A minibinder for the open sheet face of holo-[acyl-carrier-protein] synthase

The surface covered by this binder was a stretch of beta sheet on holo-[acyl-carrier-protein] synthase from Thiobacillus denitrificans. Its strands displayed a phenylalanine and several aliphatic side chains, with serine, threonine, histidine and glutamate alongside them. A 74-residue minibinder laid four strands of its own against that face. Every structure and every effect on binding described here was predicted by computer, and none was measured.

Target sequence: MIHGIGTDLLDARRIRAGLARYGEHYADRILAPAEHTRYYASRDPAGFLAKCFAAKEAFAKALGTGLRAPVTLRNIAVMRDAHGKPHIDCAPELTAFLRERGVTAQHVSLSDEGDFVLAFVVLEQSATQED

Starting binder sequence: MQAYLERGNYHYVFLVAGGILAMARLHDKNGRISMEIVLSGKVTPEEEEKLERLMRENDPELIDYAMKLFKERQ

Predicted complex (target, then binder):
């Protein structure tokens, strides 16, 4: 059953401006460690960051906590499978936090529309347990 | 603006902002959720106003109207 749903619409031009102004410090604030290799290999760093940030905002909204420890930009990694499908990989302390709240699965979808990035996150919970 | 509606075994999540309509359709099959469809497109100010009204009212017509708009873009 559904635990929560979150969405985010992000203007990638704002990310591009931030990256241009602040350089890699800006990117480091958004990225989880597991995202670094793909980020530096990306042909569109601002687009990559925008997708990561939008997904993480949507995730925090779906959980209902906002971005506060242990639900942090660093603890949420937006990864891709062999076919390019996005999925979320959580750091151990976030995984434990989700388990304590009864969250059993997470789904993410990302899309572009012009300069905007759209993110949808759905969190599942057990139909029979609330822990 | 975000809205959530259910119809049968489907869940619909809508996002309207900045002249953009986006929709995700999720299928609930035997308690398992899968995100089947994500659509997005530009909308006119008049379309955006109607979408926002339907969303505020949580009106089931939102699903049909949004699908019409996406169909017209194909």

In the starting model, binder Val13, Ala22, Ala24, Met35 and Val38 gathered around target Phe120. Hydrogen bonds ran from binder Gln2 to target Thr7, from binder Ser40 to target Glu113, and from the backbone of binder Ile33 to target His107. Each trial mutated the binder and was compared with the parent sequence, meaning the best design up to that point.

Trial 1 made p.Ile33Leu in the binder's fourth strand, and the design ranked higher. Isoleucine had rested against target Ile2 and Glu124. Leucine kept those neighbours and also leaned on target His107, although the backbone hydrogen bond to that residue disappeared. The two side chains differ only in where they branch, so the gain was probably a matter of shape. Leu33 entered the parent sequence.

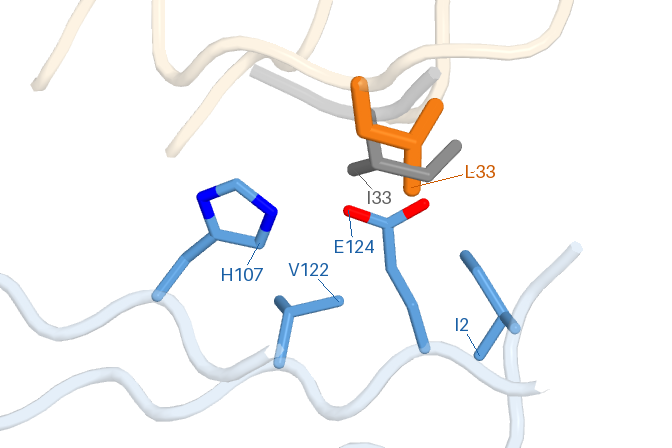
The p.Ile33Leu site, with the old side chain in gray, the new one in orange, and target Ile2, His107, Val122 and Glu124 in blue. Here and below, any dashes link polar atoms that lie close in one sampled model; some don't hold up in repeat predictions, and the text doesn't count them.

Trial 2, p.Leu26Phe in the third strand, ranked far lower. Leucine had fitted against target His107 and Val122, whereas the phenylalanine variant could not be placed on the target with confidence. A rigid ring may have needed more room than the space between the sheets allowed.

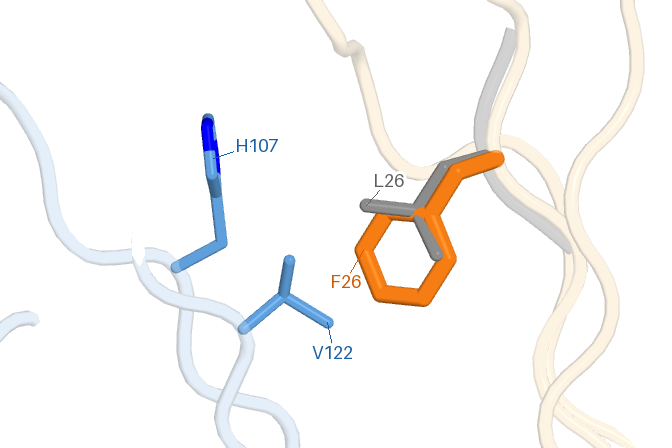
The p.Leu26Phe mutation beside target His107 and Val122.

With p.Gly41His in the fourth strand, trial 3 ranked lower. Glycine had only grazed target Glu113, and histidine did no more despite its polar ring. The contacts did not explain the drop.

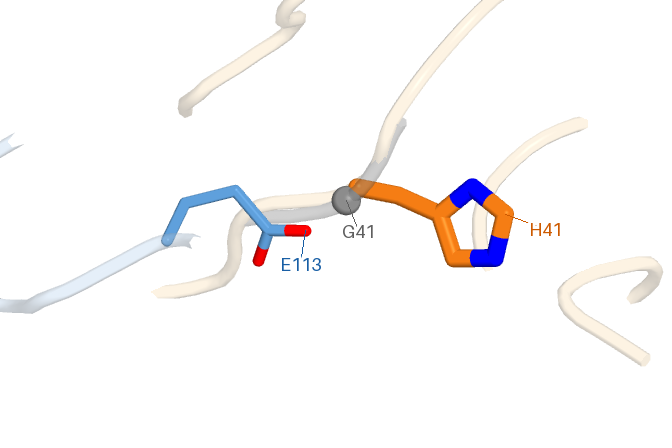
The p.Gly41His mutation with target Glu113.

Trial 4 paired p.Met23Ile with p.Met35Val and ranked far lower. Binder Met23, in the third strand, had just brushed target Phe120, while binder Met35, in the fourth, had stretched along target His107, Val108 and Ser109. No reliable arrangement emerged for the variant. Valine may have been too short to cover that strand, but either mutation could have been responsible.

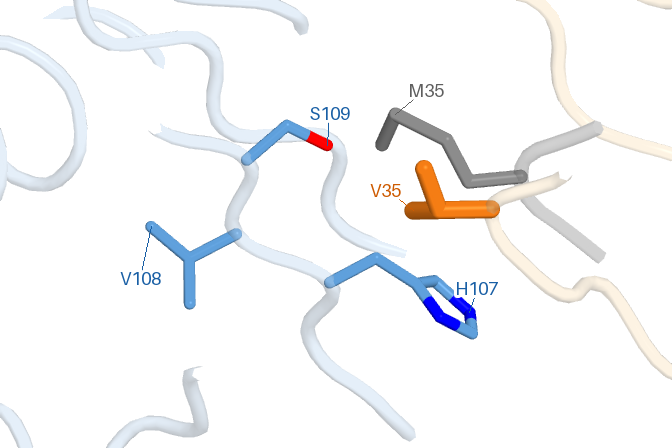
The p.Met35Val mutation with target His107, Val108 and Ser109.

Trial 5 introduced p.Ala17Thr in the second strand and ranked lower. Alanine had scarcely reached target Leu9, and threonine made fuller contact with it. Extra contact was evidently not enough, and the source of the penalty was unclear.

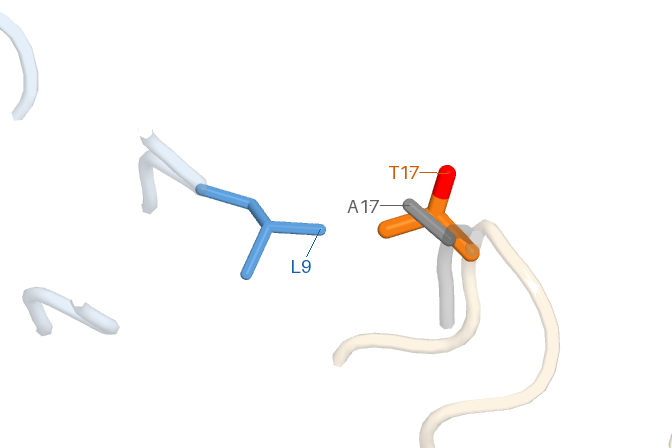
The p.Ala17Thr mutation next to target Leu9.

Trial 6 combined p.His27Lys, p.Met35Phe and p.Gly41Ile, and the result ranked far higher. Phenylalanine retained methionine's contacts with target His107, Val108 and Ser109 and extended to target Phe120 and Val122. Binder position 27 had no lasting contact before or after, and position 41 gave up its faint touch on target Glu113. The backbone of binder Leu33 also regained the hydrogen bond to target His107. A broad ring joining the target's hydrophobic patch was a plausible source of the gain, though it was never tested alone. All three mutations were carried forward.

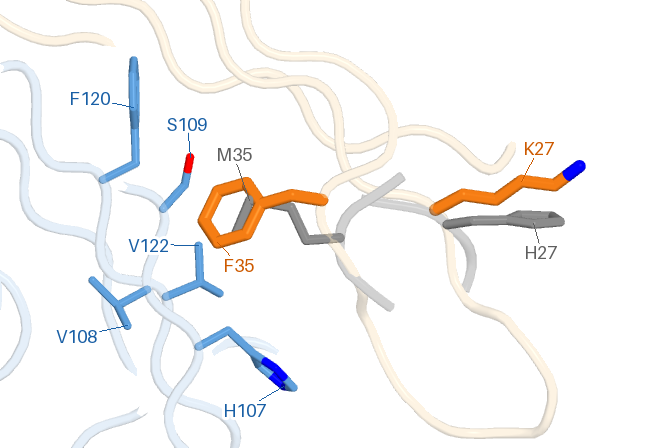
The p.Met35Phe and p.His27Lys mutations, with target His107, Val108, Ser109, Phe120 and Val122.

In trial 7, p.Ala17Phe and p.Leu33Ile together ranked far lower. The new ring settled against target Leu9, which alanine had hardly met. Isoleucine stayed beside target Ile2 and Glu124 but lacked the backbone hydrogen bond to target His107. This trial could not separate the two effects.

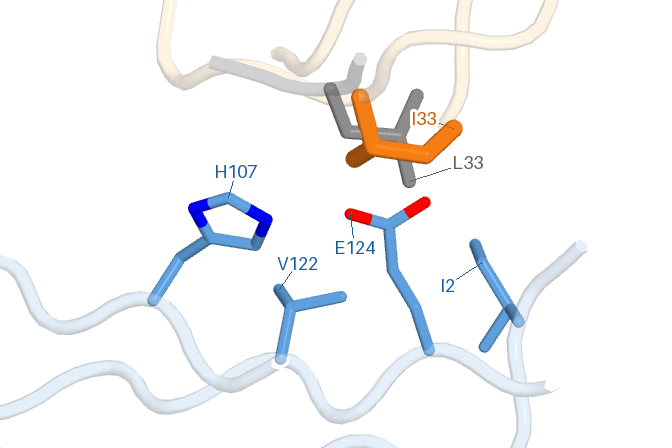
The p.Leu33Ile mutation among target Ile2, His107, Val122 and Glu124.

Trial 8 made p.Leu33Ile alone, and it ranked far lower. Both the contacts with target Ile2 and Glu124 and the hydrogen bond to target His107 survived, so no missing contact accounted for the result. It agreed with trial 1 in favoring leucine, and it showed that trial 7 could have fallen without any harm from binder Phe17.

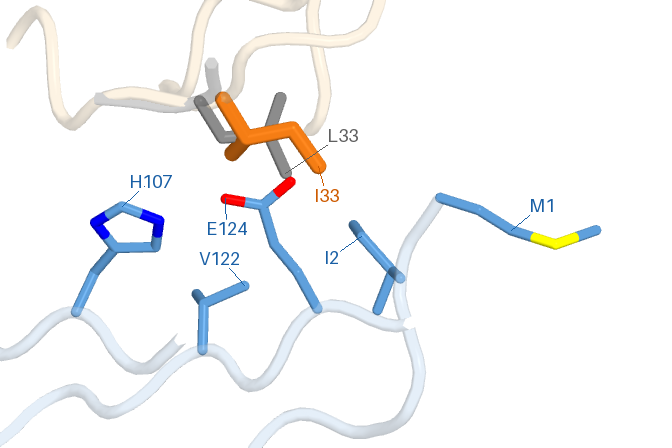
The p.Leu33Ile mutation with target Met1, Ile2, His107, Val122 and Glu124.

Trial 9 brought in p.Tyr4Arg, p.Ile20Asn and p.Phe35Ile and ranked far lower. In the parent sequence, Tyr4 had covered target Ile2 and Ile5, Ile20 had met target Leu9, Glu113 and Phe116, and Phe35 had spanned the patch around target Val108 and Phe120. The variant's position on the target was uncertain. Putting charged or polar groups against greasy surfaces could have been costly, as could losing the ring at binder position 35.

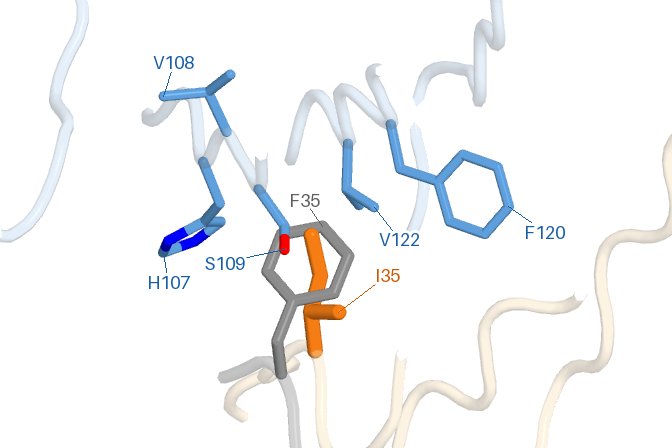
The p.Phe35Ile mutation with target His107, Val108, Ser109, Phe120 and Val122.

The single mutation in trial 10, p.His11Leu in the second strand, ranked far lower. Histidine had lain against target Ile2, and with leucine the model gave no trustworthy complex. Leucine might seem a natural partner for isoleucine, so the result suggested that histidine's flat shape or polarity mattered, either at the interface or within the binder's fold.

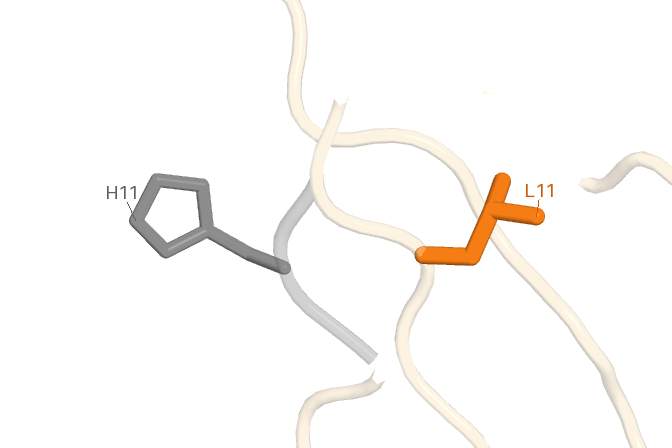
The p.His11Leu site, with the old binder laid onto the new pose and no target residue near enough to draw.

Trial 11 carried p.Lys27Leu, p.Leu33Ile and p.Phe35Met, and it ranked far lower. Binder position 27 remained out of steady contact, and binder Ile33 lacked the hydrogen bond to target His107. Methionine held on to target Val108 and Ser109 but lost target His107, Phe120 and Val122. That smaller footprint fitted the case for phenylalanine, although p.Leu33Ile had already caused a large drop by itself.

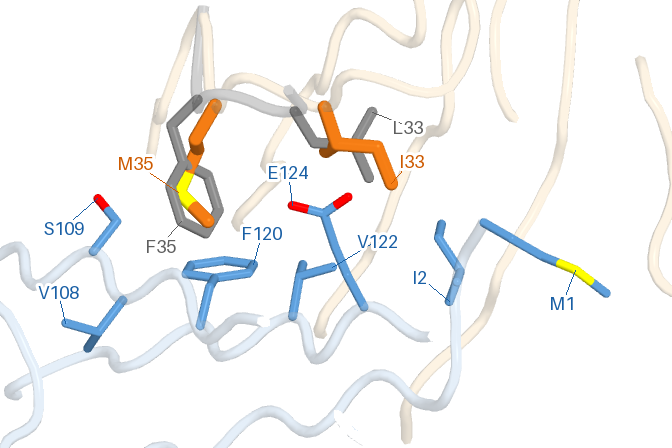
The p.Phe35Met and p.Leu33Ile mutations, with target Met1, Ile2, Val108, Ser109, Phe120, Val122 and Glu124.

For trial 12, the mutations were p.Gln2His, p.Leu15Met and p.Val38Tyr, and the design ranked far lower. Binder Gln2 had hydrogen bonded to the backbone of target Ile5 and Thr7, as well as to that threonine's side chain. Binder Leu15 had rested on target Thr7 and Leu9, and binder Val38 on target Phe120. No dependable placement remained. Histidine may have been unable to reproduce the bonds of glutamine's flexible amide, or tyrosine may have crowded the interface.

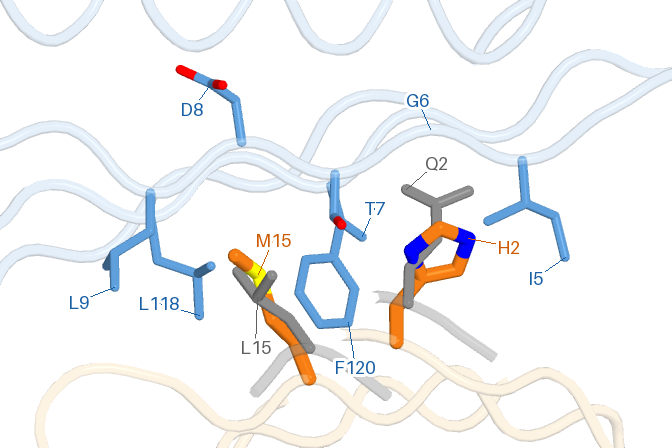
The p.Leu15Met and p.Gln2His mutations, with target Ile5, Gly6, Thr7, Asp8, Leu9, Leu118 and Phe120.

Trial 13 joined p.Ala22Ile to p.Arg32Ala and ranked far lower. Binder Ala22 had nestled against target Leu118 and Phe120, while binder Arg32 had only skimmed target Glu124. The new complex was too uncertain to read. Where a methyl group already reached the target, isoleucine might have pushed the sheets apart, though a role for the arginine could not be excluded.

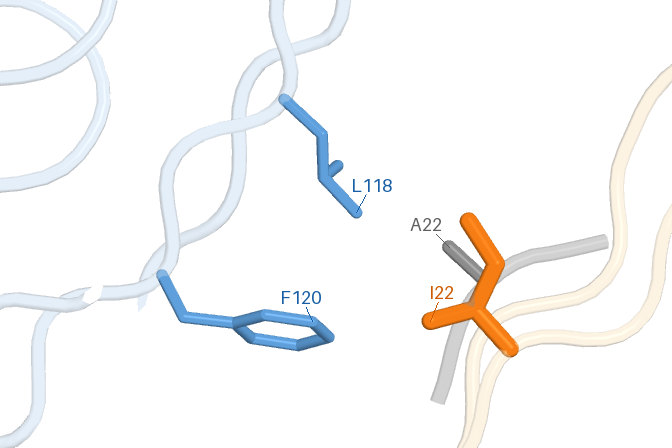
The p.Ala22Ile mutation facing target Leu118 and Phe120.

Trial 14 made p.Glu36Val in the fourth strand and ranked far lower. Neither side chain had a persistent contact with the target, yet nearby binder Leu33 lost its backbone hydrogen bond to target His107. The effect was presumably indirect, perhaps through a shift in how the strand lay.

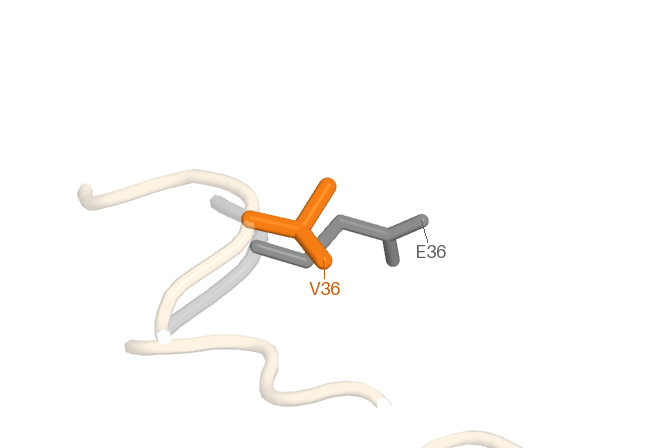
The p.Glu36Val site, with no target residue close enough to be shown.

With p.Gln2Met, p.His11Val and p.Ala22Val, trial 15 ranked far lower. The original residues had supplied, respectively, the hydrogen bonds to target Ile5 and Thr7, a contact with target Ile2, and a close fit against target Leu118 and Phe120. The variant found no convincing position. Methionine cannot replace an amide's hydrogen bonding, but the other two changes were also plausible causes.

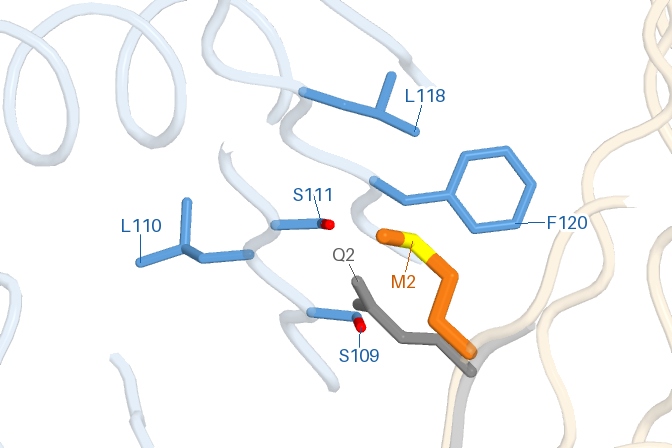
The p.Gln2Met site, with the old binder laid onto the new pose and target Ser109, Leu110, Ser111, Leu118 and Phe120 drawn.

Trial 16 tested p.Ala17Leu with p.Ala24Tyr, a pair that ranked far lower. Binder Ala17 had been at the fringe of target Leu9, whereas binder Ala24 had sat directly on target Phe120. The model could not settle how the variant met the target. A tyrosine in a space suited to alanine seemed the likelier problem, although it was not isolated.

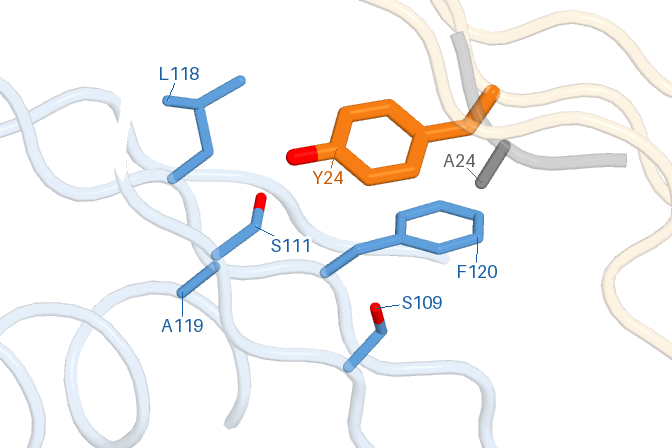
The p.Ala24Tyr mutation with target Ser109, Ser111, Leu118, Ala119 and Phe120.

In trial 17, p.Ala17Ile, p.Met23Leu and p.Leu26Val ranked far lower. The first two positions had made only glancing contact with target Leu9 and Phe120, respectively, and binder Leu26 had pressed against target Val122. The variant had no well-defined placement. Taken with trial 2, this hinted that binder position 26 suited a side chain of leucine's size, with the caveat that two other residues changed here.

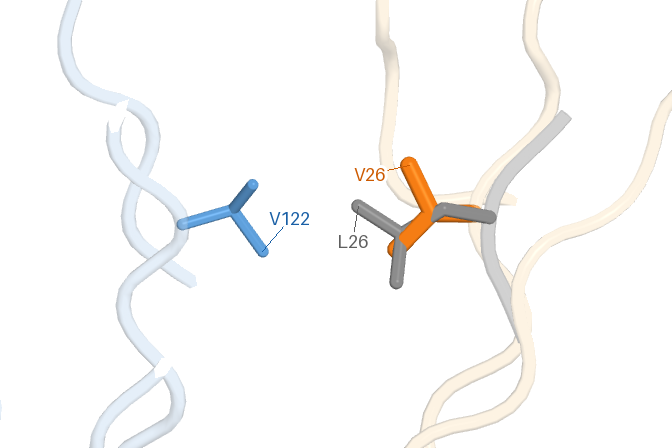
The p.Leu26Val mutation beside target Val122.

Trial 18 applied p.Tyr4Ile, p.Ala22Phe and p.Leu26Ile and ranked far lower. Binder Tyr4 had contacted target Ile2 and Ile5, binder Ala22 had met target Leu118 and Phe120, and binder Leu26 had met target Val122. Their replacements could not be located reliably against the target. All were hydrophobic, which suggested that greasiness could not substitute for shape. Every enlargement of binder Ala22 had accompanied a large drop, though always alongside other mutations.

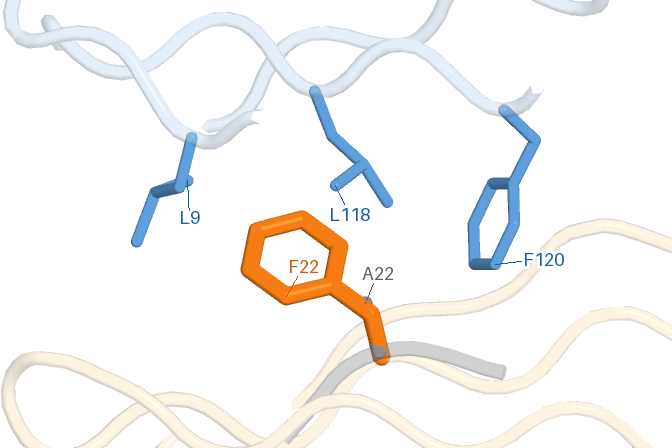
The p.Ala22Phe mutation with target Leu9, Leu118 and Phe120.

Trial 19 paired p.Ala17Lys with p.Ser34Glu and ranked higher. Where alanine had hardly reached target Leu9, lysine lay against it and donated a hydrogen bond to its backbone. Binder position 34 had no stable target contact in either form, and binder Leu33 lost its contact with target Ile2. Lysine's long carbon chain and terminal amine may have offered a combination of packing and bonding that threonine could not, although the glutamate may also have contributed. Both mutations were kept.

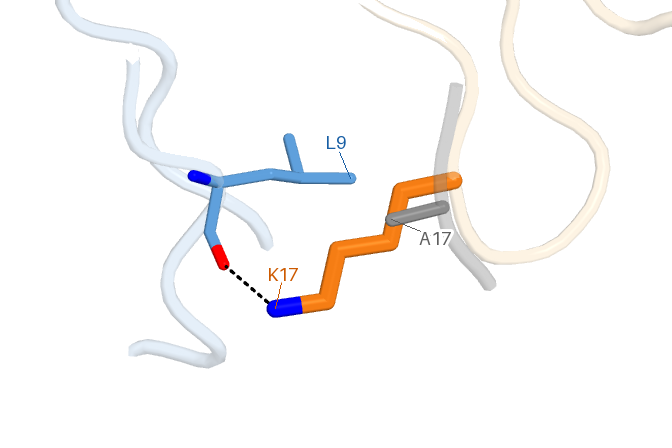
The p.Ala17Lys mutation next to target Leu9.

The design from trial 19 was the best overall. It carried p.Ala17Lys, p.His27Lys, p.Ile33Leu, p.Ser34Glu, p.Met35Phe and p.Gly41Ile, ranked far higher than the starting design, and had a confidently predicted interface.

Final binder sequence: MQAYLERGNYHYVFLVKGGILAMARLKDKNGRLEFEIVLSIKVTPEEEEKLERLMRENDPELIDYAMKLFKERQ

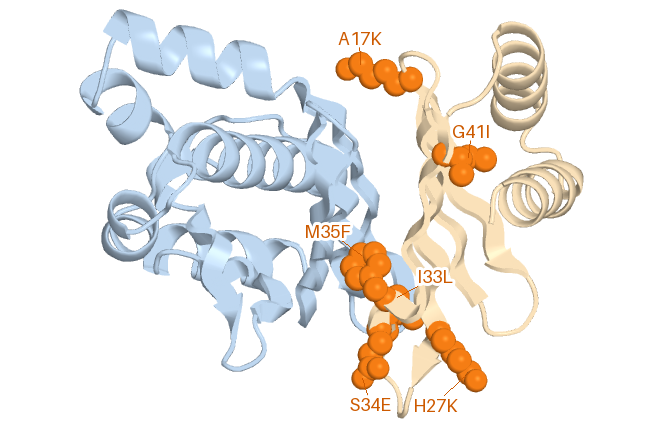
The whole final complex, with the target in pale blue, the binder in pale orange, and side chains that differ from the start as orange spheres.

The predictions favored a closely fitted hydrophobic face around target Phe120. On the binder, that meant small alanines at 22 and 24, valines at 13 and 38, and a phenylalanine at 35 that also covered target His107 through Ser109. Binder Leu26 met target Val122, binder Leu15 and Ile20 met target Leu9, and the ring of binder Tyr4 covered target Ile2 and Ile5. Leucine was consistently preferred to isoleucine at binder position 33.

Around that face, the favored design used hydrogen bonds: binder Gln2 to target Ile5 and Thr7, binder Lys17 to the backbone of target Leu9, the backbone of binder Leu33 to target His107, and binder Ser40 to target Glu113. Single mutations argued against phenylalanine at binder position 26, threonine at 17, histidine at 41, leucine at 11 and valine at 36. Combined mutations argued, less directly, against enlarging binder Ala22 or Ala24, shrinking Phe35, or giving up the amide of Gln2. Predicted binding to this sheet appeared to depend more on side-chain fit and well-placed polar groups than on added hydrophobic bulk.